# Side-chain changes in a nanobody against a RelE/ParE family toxin

A lone phenylalanine, lying near two consecutive acidic residues, is the most distinctive residue of the site considered here. The target is a type II toxin-antitoxin system RelE/ParE family toxin from Bacillota, and the binder is a nanobody. Every structure and binding effect described below is computed, not measured.

Target sequence: MRIHFSSTKIEKILTNERLINRNYNKEHAKRIKSRLTELQSARNLSEIPQTPPPRRHKLNGDYRDCWGIDYSRNFRIIIEPMGNFDISDLSTITEVKIVTLEDYH

Starting nanobody: QVQLVESGGGLVQPGGSLRLSCAASGFTFDDFHMNWYRQVPGQGLEWVTSIRVDGVIRYADSVKGRFTVSRDNPKSTVSLQMNSLKPEDTGVYYCMARDIVDPGLYHWGQGTQVTVSS

Co-folded model of the target and the binder:
């Protein structure tokens, strides 16, 4: 999928392996890199598994219309669909924006 | 020192309006998603609205159409315009800043009281 970012700061860090390794612990950095590769390689959002890992799951509240992608037990990447898509058909979602990383437990 | 300072709370009649402000200092405001939460008496903490670094805005269903959030990055401020206020909007309103890359880095204000009563 095409990957966009909510800011130039998050883009700079997440597109640079050295900065990922510097900003996150070893275990998280490894998993974040794996999740990013999986997102880039997928043709659309339906190809990202709902089973762990990555346990793709739809969000509510302040992240309505976003998905969580786990990179640890308590941490996830928040993504938002972009472009022209039907929210009820994940195969139509071919572009995503990385919004933030979150501690959610 | 990191600070978020809310202001503009008070007592207002049902159907009235208030404008809350949150002044931020001690961190790079532009790198934080900004949020408003409220503590309603007898209930838990409730998310009200968010305004992201990319300008995307979300509202809770209970306030949509009545509340408007905005941010002013040069002034490091977030504002919440509250119109058509109801008694159920009574509570302590908190500003919250969440860093976009560090999930452990967030800041809370001390809150401002909003009371909607006749």
């Amino acid at each position: 999928m095409r990957i966009h970012f909510s800011s130039t700061k998050i883009e700079k860090i997440l597109t640079n392996e050295r900065l990922i390794n510097r900003n996150y612990n070893k275990e998280h950095a490894k998993r974040i890199k794996s999740r990013l590769t999986e997102l880039q390689s997928a043709r659309n959002l339906s190809e990202i598994p709902q089973t762990p890992p990555p346990r793709r799951h739809k969000l509510n509240g302040d992240y309505r219309d976003c998905w969580g992608i786990d990179y640890s037990r308590n941490f996830r990447i928040i993504i938002e669909p972009m472009g022209n898509f039907d929210i009820s058909d994940l195969s139509t979602i071919t572009e995503v924006k990385i919004v933030t990383l979150e501690d959610y437990h | 020192q990191v600070q978020l300072v809310e202001s503009g709370g008070g007592l207002v009649q049902p159907g009235g309006s208030l404008r809350l402000s949150c002044a931020a200092s001690g961190f790079t405001f532009d790198d934080f998603h900004m949020n408003w939460y409220r503590q309603v008496p007898g209930q838990g903490l409730e998310w009200v609205t968010s305004i992201r670094v990319d300008g995307v805005i979300r509202y809770a269903d209970s306030v949509k159409g009545r509340f408007t959030v905005s941010r002013d990055n040069p002034k490091s401020t977030v504002s919440l315009q509250m119109n058509s206020l109801k008694p159920e909007d009574t509570g302590v309103y908190y500003c919250m800043a969440r860093d976009i890359v560090d999930p452990g880095l967030y800041h809370w204000g001390q809150g401002t009281q909003v009371t909607v009563s006749s």

Numbering runs sequentially along each chain and follows no antibody scheme. At the start, CDR3 reaches from the target's helical K9, I10 and I13 to that phenylalanine, F75. CDR1 meets target K9, V99 and T100, while CDR2 faces target E80 and K97. Each design is compared with its parent, the best design so far.

## P103F

P103F, in CDR3, brings a large predicted loss. The parent's proline rests against target F75, L101, E102 and D103, whereas the variant cannot be placed reliably on the target. Phenylalanine may be too bulky here, or the loop may need proline's rigidity.

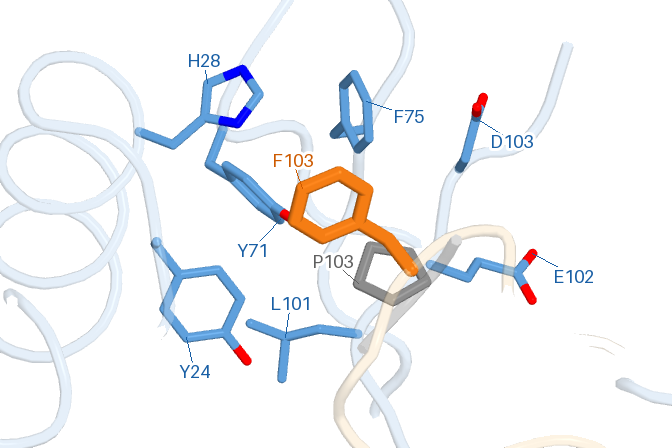
P103F, with the old side chain gray, the new one orange and target residues, including F75, L101, E102 and D103, blue. In every panel, a dashed line is a polar contact in that particular model; the description keeps to bonds found in a majority of the models.

## P103H

With P103H, computed binding goes down. Histidine keeps target F75, E102 and D103 but trades L101 for Y24, and added contacts elsewhere with target V99 and T100 do not compensate. A compact, nonpolar ring seems to fit better than either aromatic one.

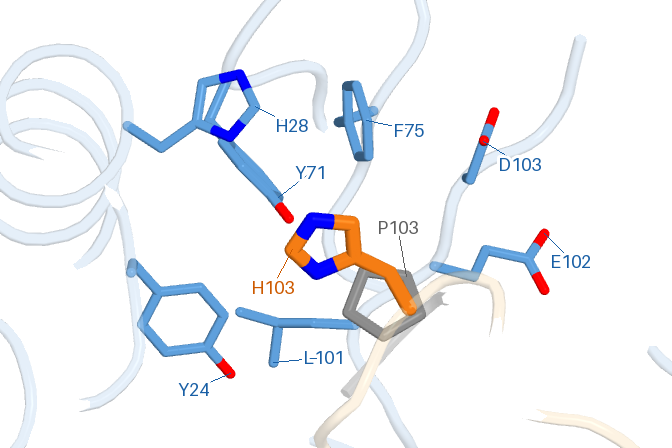
P103H among target Y24, F75, L101, E102 and D103.

## S50I

S50I, in CDR2, leaves predicted binding about the same, and the parent stays. Serine only grazes target D62; isoleucine lies against it, while binder R58 loses its hydrogen bond to the backbone of target R64. Hydrocarbon beside a carboxylate probably offers little.

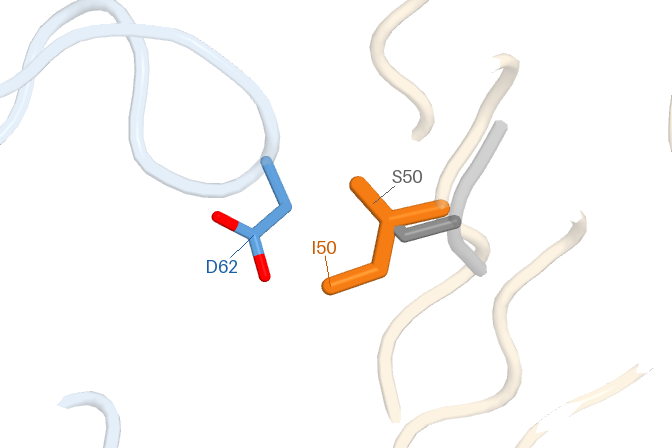
S50I beside target D62.

## D54T + V101L

The predicted effect of D54T + V101L is strongly negative. In the parent, D54 of CDR2 touches target S6 and forms a salt bridge with K97. Binder V101, in CDR3, sits against target I10 and I13, its backbone hydrogen-bonded to target Y24. No dependable complex emerges for the variant, and the lost charge, the longer leucine or both could be responsible.

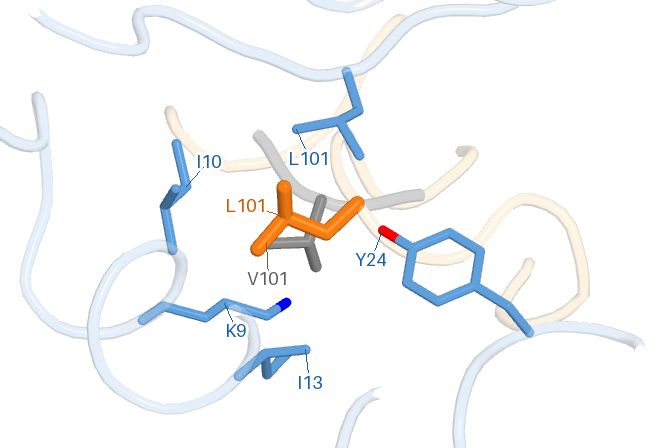
V101L near target K9, I10, I13 and Y24.

## R52F

R52F, in CDR2, makes a poorer predicted binder. Arginine pairs with target E80 and touches V99, although it lies near the like charge of target K97. Phenylalanine keeps V99 and adds target Y63, so the salt bridge appears to be worth more than the new aromatic contact.

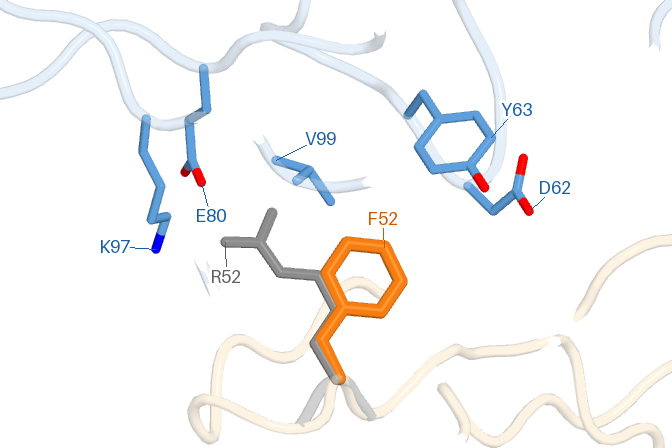
R52F with target Y63, E80, K97 and V99.

## H33I

H33I, in CDR1, brings a large predicted gain, and this design becomes the parent. Isoleucine retains the contact with target T100 but gives up histidine's hydrogen bond to the backbone of target V99.

Elsewhere, binder V53 leaves target S6, but CDR3 engages more closely: R98 hydrogen-bonds to the backbone of target L101, I100 meets target T100, and V101 reaches target K9. Removing the imidazole ring may let this loop settle.

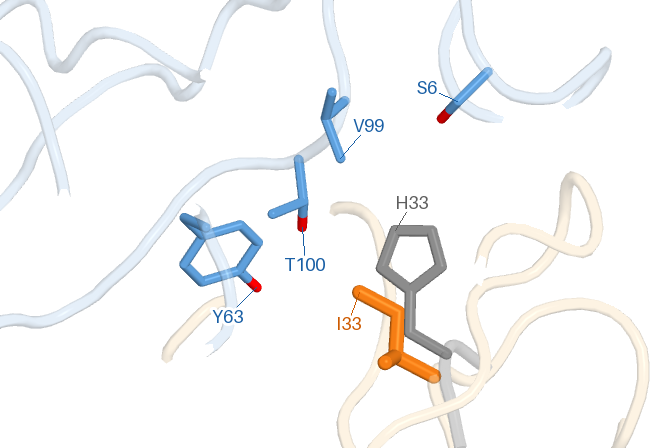
H33I beside target Y63, V99 and T100.

## I33V + D99A

The I33V + D99A design is less likely to bind, by the model. The shorter valine loses hold of target T100. Alanine in CDR3 gives up the salt bridge to target K9 and merely brushes T100. Binder R98 also loses its bond to the target backbone, although binder D61 gains a salt bridge with target R64. The costs of the two changes cannot be separated.

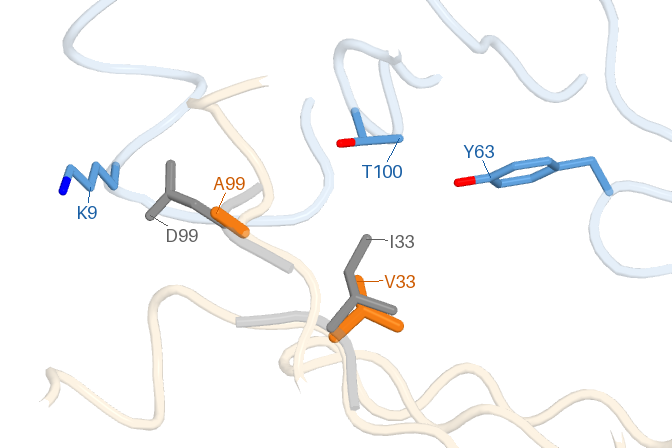
I33V + D99A with target K9, Y63 and T100.

## I33N

The predicted effect of I33N is roughly neutral, so isoleucine stays. Asparagine scarcely reaches target T100, binder R98 loses its bond to target L101, and binder I100 no longer lies against T100, while V53 regains target S6. Those lost contacts therefore seem dispensable, and the earlier gain may owe more to removing histidine than to adding a hydrophobic group.

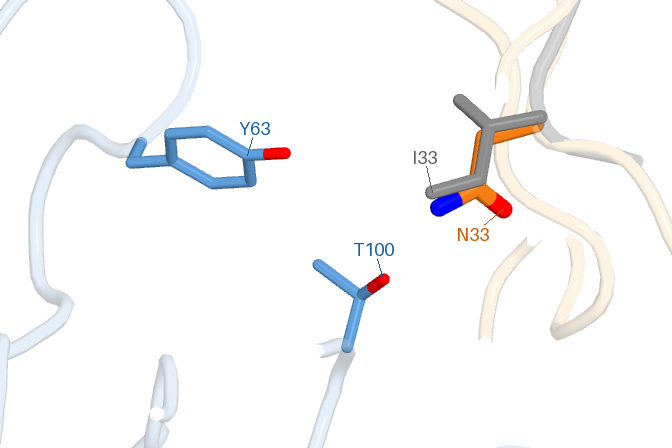
I33N next to target Y63 and T100.

## G104L + Y106K

Computed binding goes up with G104L + Y106K, and both CDR3 changes are carried forward. Neither original residue has a lasting contact with the target. Leucine now lies against target F75 and D103, while lysine remains unengaged. Covering the aromatic ring with a nonpolar side chain is a plausible explanation, though neither change is tested alone.

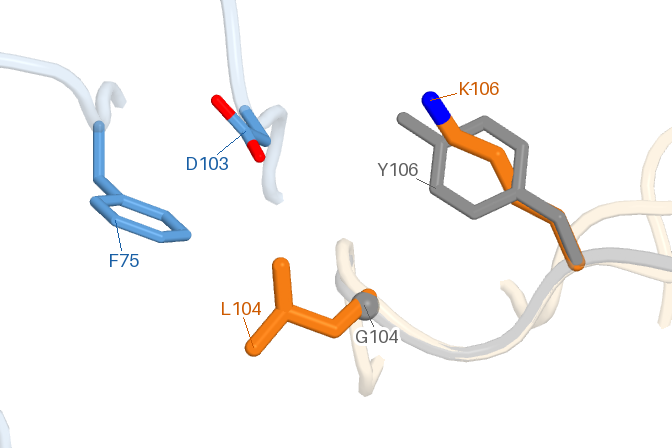
G104L + Y106K with target F75 and D103.

## D54S

D54S makes a far poorer predicted binder, with no trustworthy placement on the target. Serine is small and polar but cannot replace aspartate's salt bridge to target K97. This single change suggests that the charge matters, despite the nearby negative charge of target E80.

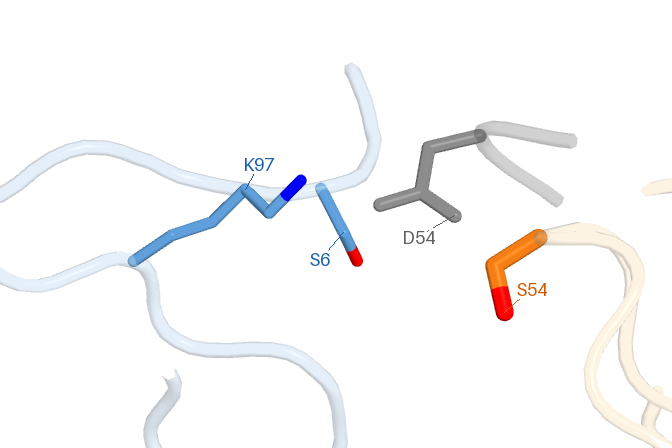
D54S near target S6 and K97.

## D31L + R98I

A large predicted loss follows D31L + R98I. In CDR1, leucine touches target K9 as aspartate does, though it cannot complement the charge. In CDR3, arginine hydrogen-bonds to target Y63, T100 and the L101 backbone, whereas isoleucine makes no stable contact. Losing this polar network is the more visible cause, but D31L may contribute.

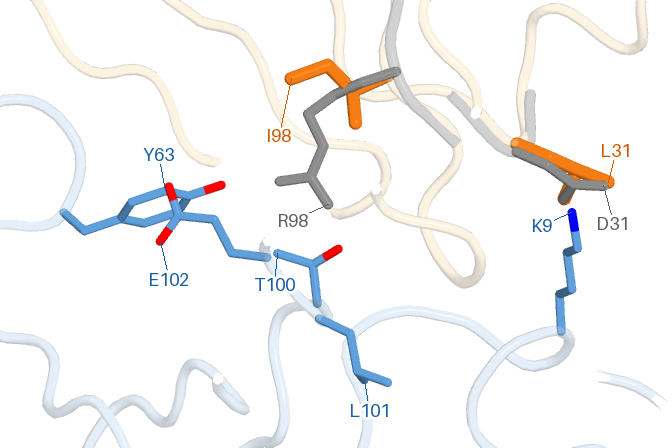
D31L + R98I with target K9, Y63, T100 and L101.

## I100T + P103G

With I100T + P103G, both in CDR3, computed binding goes down sharply. Threonine keeps backbone hydrogen bonding to the target strand but loses isoleucine's side-chain contacts with target I10 and T100. Glycine exchanges proline's fit against target F75 and L101 to D103 for a backbone bond with D103.

A new salt bridge from binder R98 to target E102 does not rescue the design. Polar contacts apparently cannot replace the loop's nonpolar surface and stiffness.

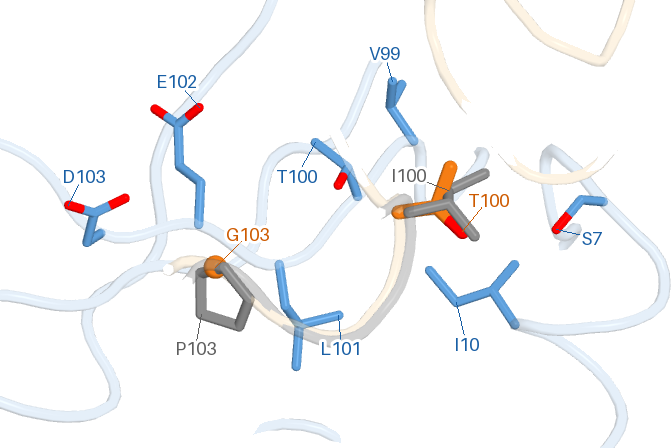
I100T + P103G along target I10, T100, L101, E102 and D103.

## D54E + P103S

By the model, D54E + P103S is much less likely to bind. Glutamate preserves aspartate's contacts, including the bridge to target K97. Serine touches target E102 and bonds to the D103 backbone but leaves F75 and L101, and binder R98 again pairs with E102. The loss fits the other proline replacements, although a cost from the longer acid cannot be excluded.

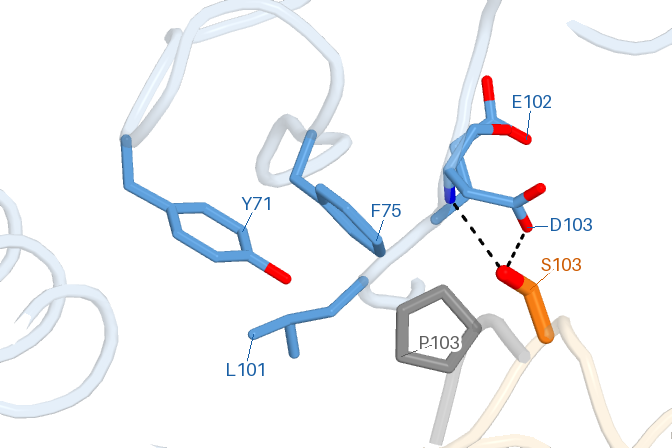
P103S among target F75, L101, E102 and D103.

## R98K

R98K yields a better predicted binder and becomes the parent. Lysine keeps the hydrogen bonds to target T100 and the L101 backbone, drops the one to Y63, and rests against E102.

Binder K106 now forms salt bridges with target E102 and D103, and V53 touches target S7. In exchange, binder P103 and L104 release D103, and R58 leaves target D62. The slimmer cation may allow CDR3 to bring K106 up to the acidic pair.

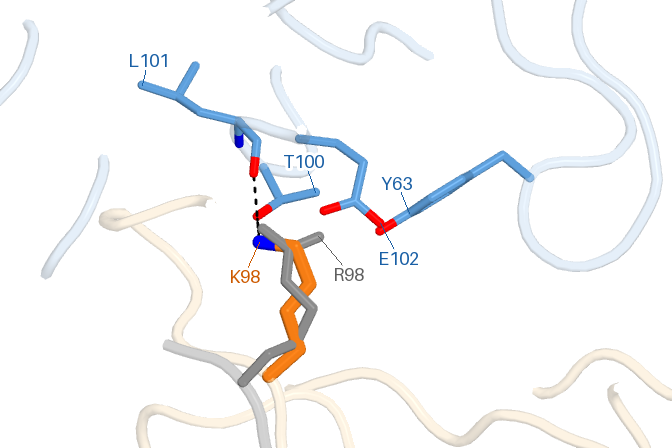
R98K beside target Y63, T100, L101 and E102.

## R58P + V101Y

R58P + V101Y has a strongly negative predicted effect. Proline in CDR2 removes arginine's salt bridges to target D65 and E80 and its bond to the target R64 backbone. Tyrosine leaves valine's place on target K9, I10 and I13 for another surface, comprising target R31, R35 and D70 to R73. Binder D99 also loses target K9. The shifted pose could reflect a lost anchor, an oversized ring or both.

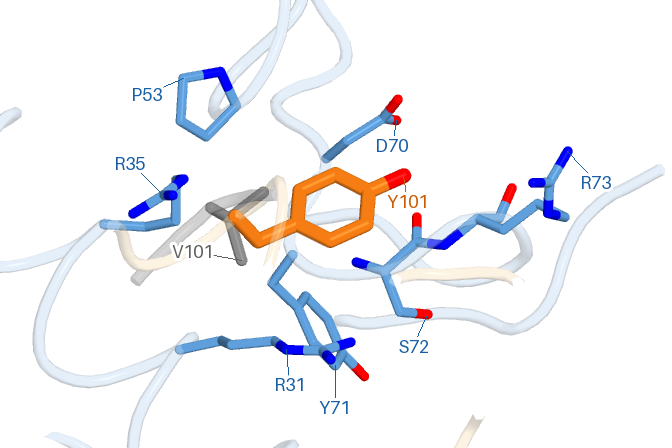
V101Y with target R31, R35 and D70 to R73, the old binder laid onto the new pose.

## D31E + D54T

D31E + D54T produces a large predicted loss. The parent's aspartates form salt bridges with target K9 and K97 respectively, and the variant has no reliable pose for comparison. Glutamate keeps its charge while threonine does not, which agrees with the D54S result without clearing D31E.

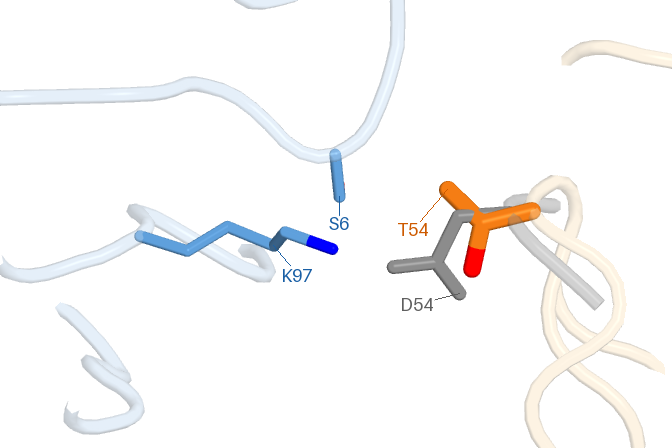
D54T near target S6 and K97, the variant laid onto the parent's pose.

## What the target wants from a binder

The best design overall carries H33I + R98K + G104L + Y106K. It is a far better predicted binder than the starting nanobody, and its interface is modelled with confidence.

Final nanobody: QVQLVESGGGLVQPGGSLRLSCAASGFTFDDFIMNWYRQVPGQGLEWVTSIRVDGVIRYADSVKGRFTVSRDNPKSTVSLQMNSLKPEDTGVYYCMAKDIVDPLLKHWGQGTQVTVSS

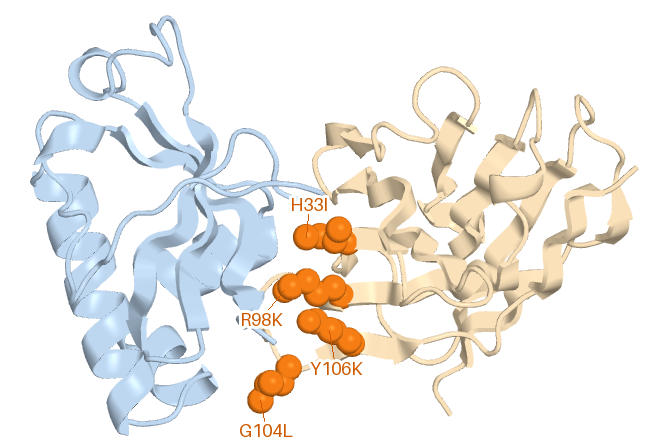
The whole final complex, with the target pale blue, the binder pale orange and the side chains that differ from the start as orange spheres.

The predictions favor complementary charges in CDR2, most clearly aspartate at 54 facing target K97 and arginine at 52 facing target E80. Binder R58, against target D65 and E80, and binder D31 and D99, against target K9, fit the same pattern, though the evidence for them comes only from paired changes. At binder position 33, isoleucine and asparagine do about equally well, and histidine is disfavored.

In CDR3, the predictions favor modest nonpolar side chains: I100 and V101 on the target helix, and P103 and L104 against target F75. Lysine is preferred to arginine at binder position 98, in a loop where K106 can meet target E102 and D103.

The changes to avoid, by the model, are those that neutralize the charged anchors, replace the proline at 103, or trade the nonpolar contacts of CDR3 for backbone hydrogen bonds.